# Designing a minibinder against a Hexamita ADP-ribosylation factor

The surface to be covered on this ADP-ribosylation factor from Hexamita inflata combines an N-terminal helix, a second helical stretch rich in aromatic side chains, and the strands and loops beside them. The binder has 63 residues and three helices. All structures and binding effects here are computed, not measured, and may be mistaken.

Target sequence: MMNSAFGTLVSKIKYNQCVMIGHPLSGKKSLMQHYQLCPDEFSYYKSLKFNIWDLFNKEAPIMQYFFTNIKAVIIVFDVQNLNSDLLLKLSNYEELQNAPFLILINKVDQIAEPVLNEIIQMLETGQIKQKWRIQMCSAKTGLGVWEGLDWLDKNL

Starting binder: PLLDLNDPEDRAIYDAAAREFKALGRKHEAGTATPAEEQRMRELVVFLQVQGPYSPEDFEADQ

In silico complex, binder last:
Amino acid sequence: MMNSAFGTLVSKIKYNQCVMIGHPLSGKKSLMQHYQLCPDEFSYYKSLKFNIWDLFNKEAPIMQYFFTNIKAVIIVFDVQNLNSDLLLKLSNYEELQNAPFLILINKVDQIAEPVLNEIIQMLETGQIKQKWRIQMCSAKTGLGVWEGLDWLDKNL
Amino acid sequence: PLLDLNDPEDRAIYDAAAREFKALGRKHEAGTATPAEEQRMRELVVFLQVQGPYSPEDFEADQ
């Protein structure tokens, strides 16, 4: 019967698939340690199951397939290296239109006055259609590291 | 419901799925993938996703 094998596989998926994307220098690895995530094993938080990627510079067409059945996206930025191009590119994938975006702004302990409205302007978050949250955090101090994941779980 | 990747038969099934995805990826890049082949790529990705962590570079067409 058409699609029965695929439908059976999808019905056995009990966690919401999530991707965490960020440059290695964004502090993504330290955030993973706070969340007790391991890139070499399945990693979970509440209803979320994580795949963790570095930045992708691959051809856009084939990348769409990797977003199949992705229910949430986490993008990690260093507060001193904000990049609207990545966020806007991700927001344009049809596969991600219903996925909430958690935007982790890491390393805020390294600057004196992080300003949310400036971050919004630099990332151009007003241009994306997805539900989103900017969460300022520091993997070094632990500030803010859990609040974003809790928001994400509540907004699936 | 999932493969045991320590079992050689299951590992072979996983590896074959990954090879098929890469081959279809080359067709997609060349613009010759049919809609059925594109649907197969989506099915393969979900199948591979449930077996373990992965990254897009693991499935790049060049090896």

Each variant is compared with the baseline, the best design up to that point. Target residues are labelled as such, and all others belong to the binder.

## Helix 3

Q: P56, in helix 3, rests against target W53, M63 and F66. What does P56E do?

A: Predicted binding is greatly reduced. The variant has no reliable pose, so its contacts cannot be read. A likely reason is that a charged carboxylate is costly to bury among the nonpolar side chains that surround the proline.

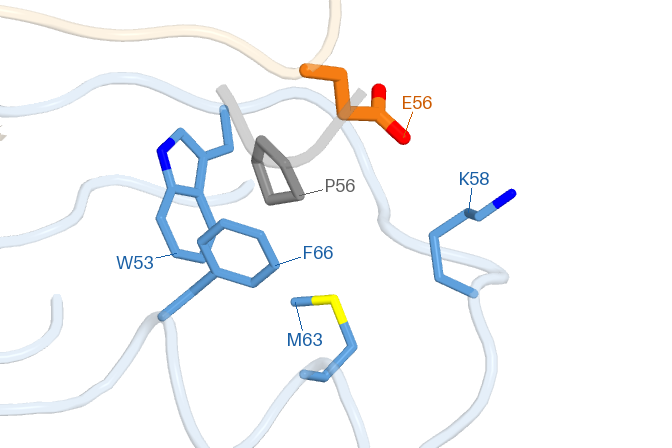
P56E laid onto the earlier design's pose near target W53, K58, M63 and F66, with the old side chain gray, the new one orange and target residues blue. Each close-up shows one of several predicted models, with close polar atoms joined by dashes; the description keeps to bonds found in a majority of the models.

## Helix 2

Q: E43 lies against target F6 on the N-terminal helix. How does E43L fare?

A: Predicted binding is essentially unchanged. Leucine also lies against target F6, while R42 gains a salt bridge to target E95 and Y54 a hydrogen bond to the backbone of target F66. The aliphatic part of glutamate may already supply what packing this site offers. The baseline keeps E43.

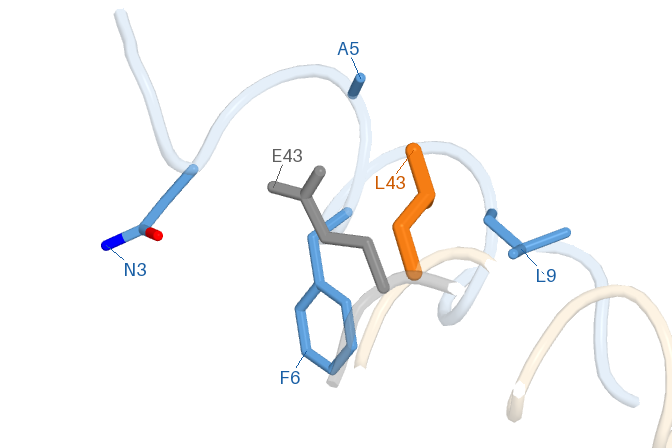
E43L beside target N3, A5, F6 and L9.

Q: Q49 hydrogen-bonds to the backbone of target T68. What follows from Q49K?

A: This is a much poorer predicted binder. Lysine keeps that bond and adds one to target Q17, and F47 reaches target M2, but R42 comes away from target T68. These contacts do not explain so large a loss, though a charge may be harder to accommodate here than a neutral amide.

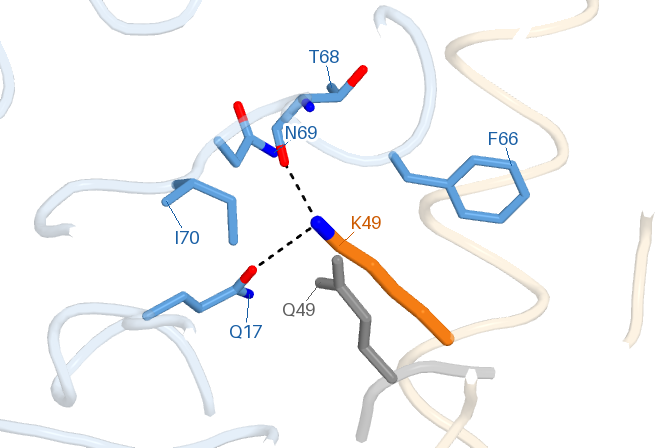
Q49K with target Q17, F66, T68, N69 and I70.

Q: E38 leans on target Y65. What is the effect of reversing its charge with E38R?

A: Predicted binding is improved, and E38R enters the baseline. Arginine leans on the same tyrosine, so the contacts alone do not show why. Its long chain and positive guanidinium group may suit the electron-rich ring better than a carboxylate does.

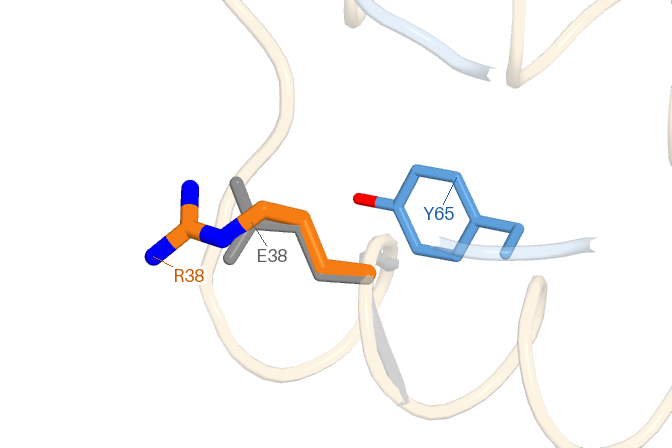
E38R next to target Y65.

Q: In the new baseline, V50 touches target I13. What happens with V50W?

A: The change is predicted to be damaging. Tryptophan meets target Y15 and K49 in place of I13. E43 and V46 both lose target F6, and L2 moves from target L9 to V10. The bulky ring probably disturbs the fit along the target's N-terminal helix.

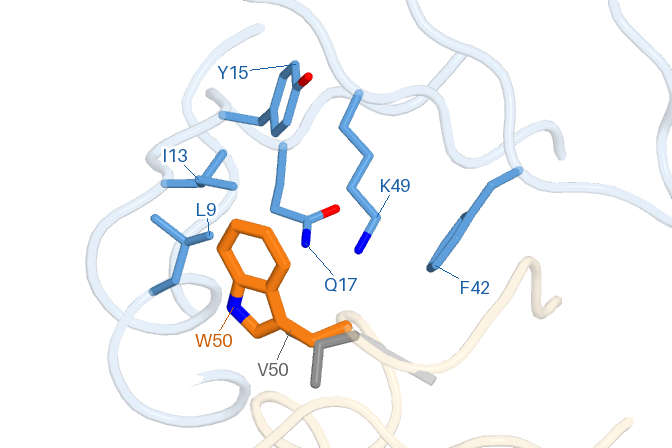
V50W among target L9, I13, Y15, Q17, F42 and K49.

## Helix 1

Q: E29 sits against target P61. How does E29F compare?

A: It makes a far poorer predicted binder. Phenylalanine still touches target P61, but L2 loses target L9, and E43 and V46 lose target F6. Aromatic rings often pair well with proline, yet this one finds no additional partner and may shift the binder enough to loosen distant contacts.

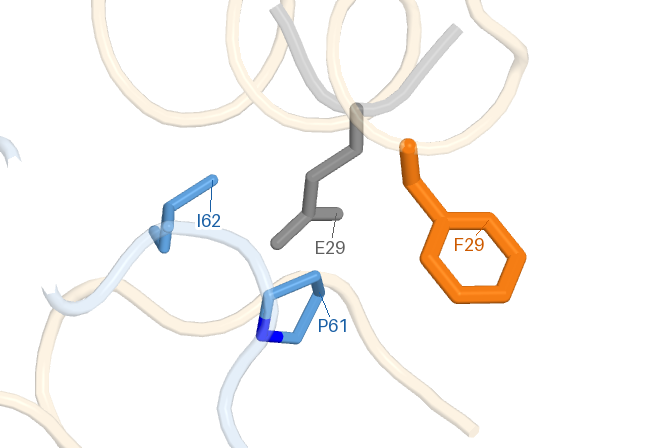
E29F near target P61 and I62.

Q: H28 nestles against target P61, I62 and Y65, hydrogen-bonding to Y65 and to the backbone of P61. What does H28Y bring?

A: Predicted binding is sharply reduced. Tyrosine keeps the same packing partners but trades the histidine's hydrogen bonds for one to target Q64. The compact imidazole seems to place its polar atoms where a longer phenol cannot.

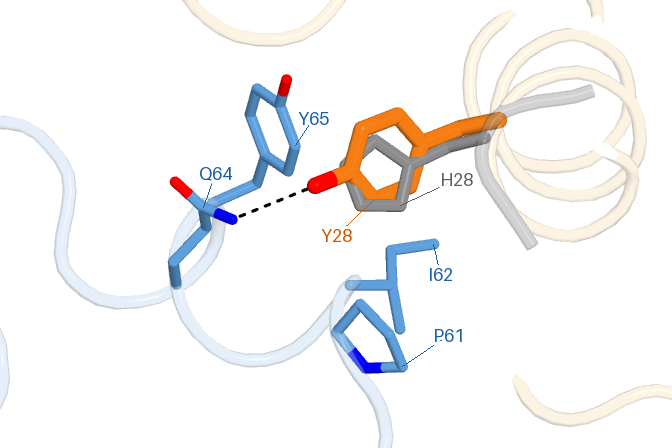
H28Y with target P61, I62, Q64 and Y65.

Q: F21 packs against target Y65 and F66. What comes of adding a hydroxyl through F21Y?

A: The change is predicted to be severely damaging. No dependable pose emerges, leaving no contacts to inspect. The hydroxyl plausibly crowds a snug nonpolar site or is buried without a hydrogen-bonding partner.

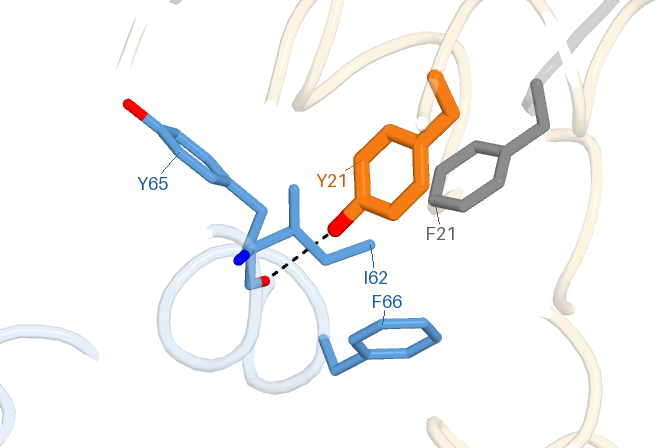
F21Y beside target I62, Y65 and F66.

## Helix 2 and the loop into helix 3

Q: R38 lies against target Y65. How does an aromatic side chain, R38F, perform there?

A: Predicted binding is heavily reduced. Phenylalanine only grazes the tyrosine. L2 loses target L9, E43 loses target F6, and H28 gives up its bond to the backbone of target P61. A rigid ring apparently cannot reach Y65 as flexible arginine does, and it also lacks the charge.

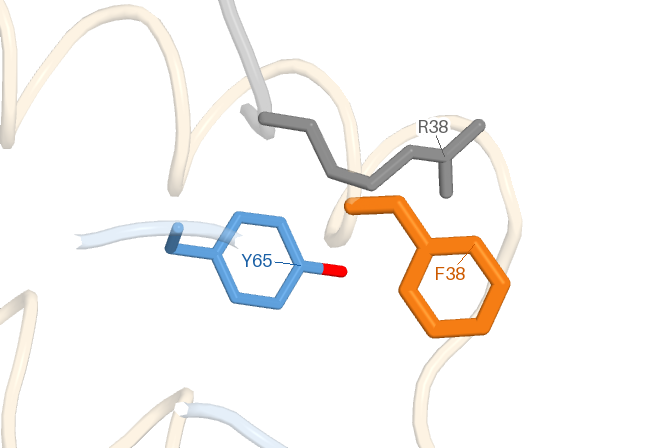
R38F next to target Y65.

Q: G52, in the loop after helix 2, makes only glancing contact with target F42 and N51. What does G52N do?

A: The variant is a much poorer predicted binder. Its placement on the target is too uncertain to assign contacts. Glycine may allow a backbone turn, or a close approach to the target, that a side chain obstructs.

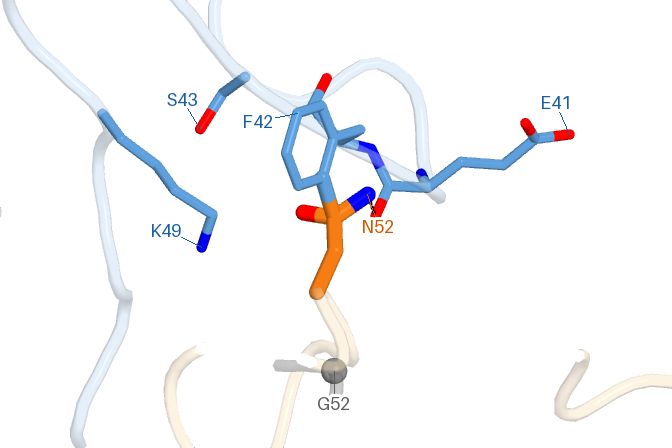
G52N near target E41, F42, S43 and K49.

Q: E60, in helix 3, forms a salt bridge with target K58 in the starting design, but in the baseline it just brushes target N57 and A60. What about E60V?

A: The change is predicted to be tolerated, with no real gain. Valine skims target A60, and V50 picks up target L9. This position probably lies too near the rim for its chemistry to matter much. E60 stays.

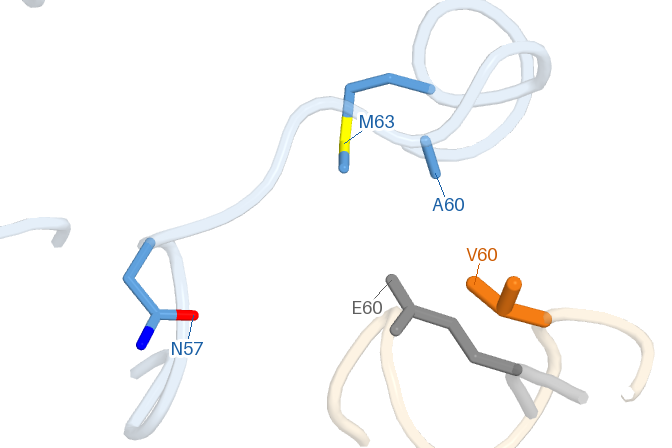
E60V with target N57, A60 and M63.

## Around the target's aromatic residues

Q: F21 contacts target Y65 and F66. What results from F21M?

A: Predicted binding is reduced. Methionine touches target I62 and F66 but not Y65, and L2 loses target L9. Together with F21Y, this suggests that the site prefers a ring that is both flat and wholly nonpolar.

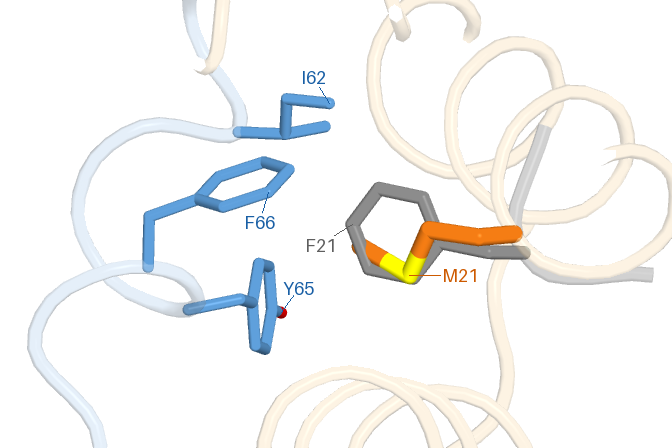
M21 replacing F21 beside target I62, Y65 and F66.

Q: P56 sits against target W53, M63 and F66. How does the larger nonpolar side chain of P56F do?

A: It gives a poorer predicted binder. Phenylalanine keeps target M63 and F66 but exchanges W53 for A60, while V50 gains target L9. The loss is smaller than with glutamate, so nonpolar character probably helps, but proline's compact shape and rigid backbone seem to matter too.

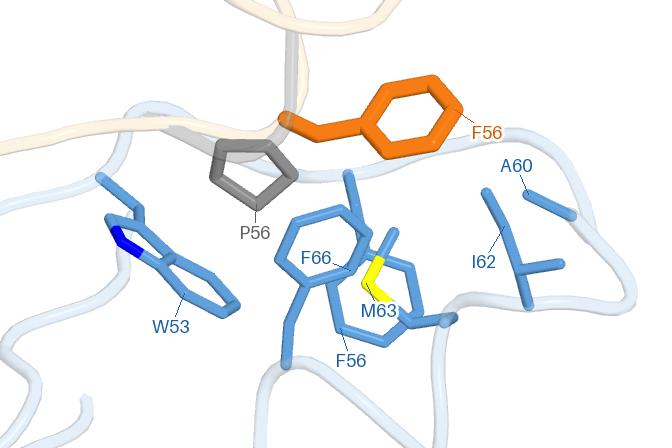
P56F among target W53, F56, A60, I62, M63 and F66.

Q: R42, in helix 2, spans target Y65 and T68. What is the effect of R42M?

A: It is predicted to be highly damaging. Methionine keeps target Y65 but no longer meets T68. Arginine's extra reach, and perhaps its positive charge beside the aromatic ring, may be what this position needs.

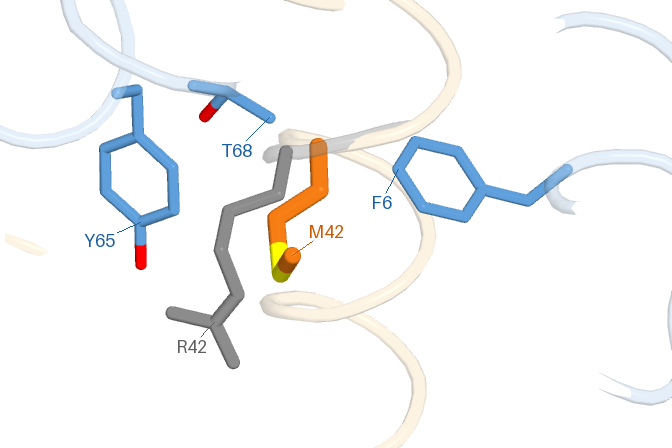
R42M with target F6, Y65 and T68.

Q: R38 rests on target Y65. What happens with R38Y, which offers a ring with a polar tip?

A: Predicted binding is greatly reduced. Tyrosine scarcely meets target Y65. E60 gains target I62, but L2 loses target L9 and Q49 loses its bond to the backbone of target T68. As with phenylalanine, a stiff, uncharged ring appears to be a poor substitute for arginine.

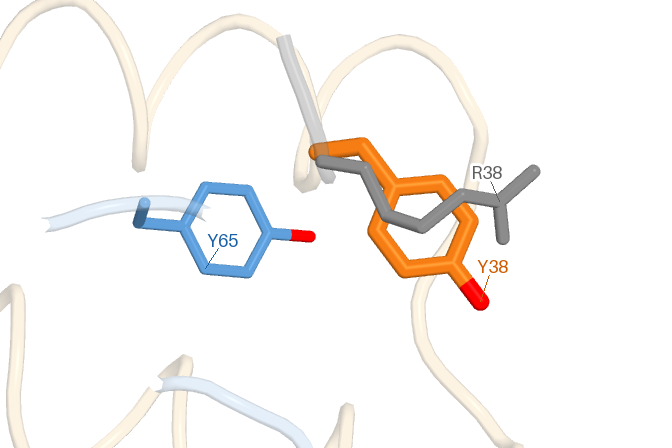
R38Y next to target Y65.

Q: P53, in the loop before helix 3, lies against target D40 and E41. What follows from P53Y?

A: This variant is a poorer predicted binder. Tyrosine leaves both residues and only brushes target F42. V46 loses target T68 and gains V10, while V50 gains target L9 and L2 loses it. Proline probably holds the loop in a shape that fits this edge of the target.

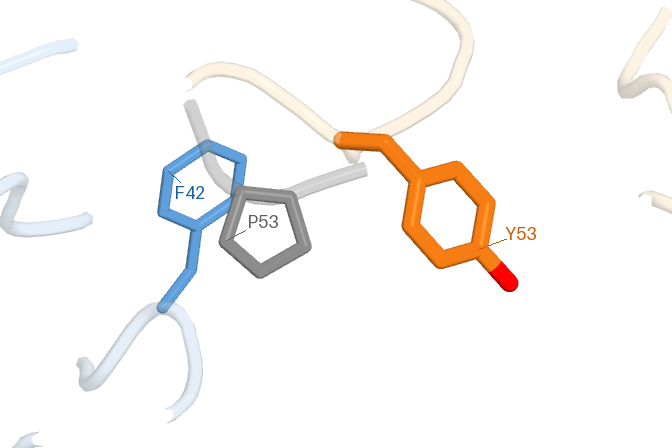
P53Y near target F42, with the old binder laid onto the new pose.

Q: F59, in helix 3, packs against target F66. What does F59Y do?

A: The change is predicted to be advantageous, and it joins the baseline. Tyrosine keeps target F66 and adds I62. Q49 switches its hydrogen bond from the backbone of target T68 to that of F66, and E57 bonds to the backbone of target D54, although this brings like charges close. H28 loses its bond to the backbone of target P61, and P53 leaves target E41. The broader packing may account for the gain, with the hydroxyl presumably finding room that it lacks at position 21.

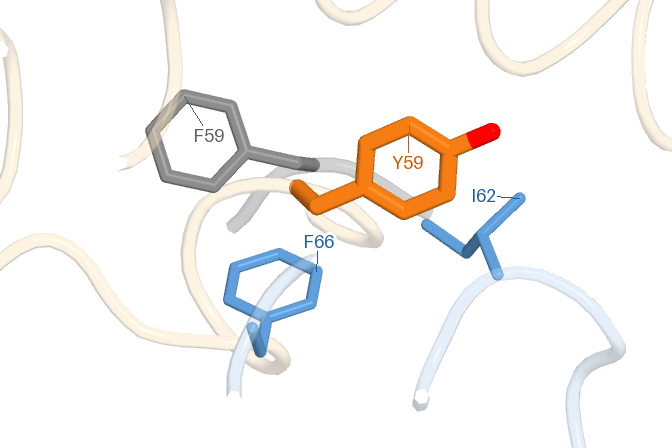
F59Y beside target I62 and F66.

## The whole interface

The best design carries E38R+F59Y. It is a far better predicted binder than the starting design, and its interface is modelled with confidence.

Final binder: PLLDLNDPEDRAIYDAAAREFKALGRKHEAGTATPAERQRMRELVVFLQVQGPYSPEDYEADQ

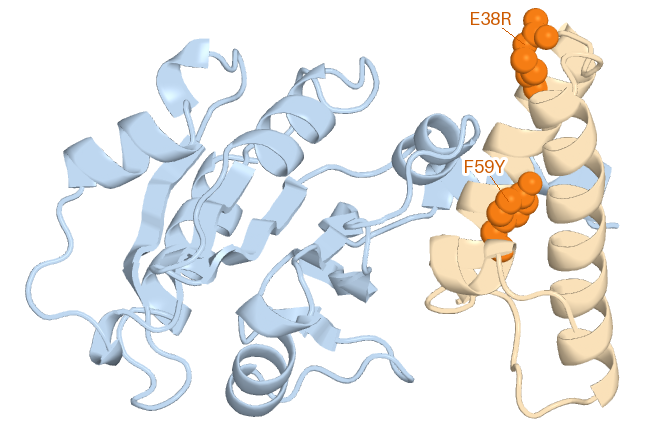
The final complex, with the target pale blue, the binder pale orange and the side chains that differ from the start as orange spheres.

The predictions favor a binder that encloses target I62, Y65 and F66 with closely fitted side chains. That means phenylalanine at 21, histidine at 28 for its hydrogen bond to target Y65, arginines at 38 and 42 against that same ring, and tyrosine at 59. A compact proline at 56 suits the patch formed by target W53, M63 and F66.

Around this core, they favor neutral glutamine at 49 for bonding to the target backbone, a small nonpolar valine at 50, and glycine and proline at 52 and 53 in the loop. L44 and F47 help cover the target's N-terminal helix, though neither is varied here. Positions 43 and 60 accept either glutamate or the aliphatic residue tried at each.

The changes to avoid, by these predictions, are a negative charge at 56, lysine at 49, a hydroxyl at 21, methionine at 21 or 42, asparagine at 52, and bulky aromatic replacements at 28, 29, 38, 50, 53 and 56. A new contact is no guarantee of better predicted binding, so each change is best judged by what it does across the whole interface.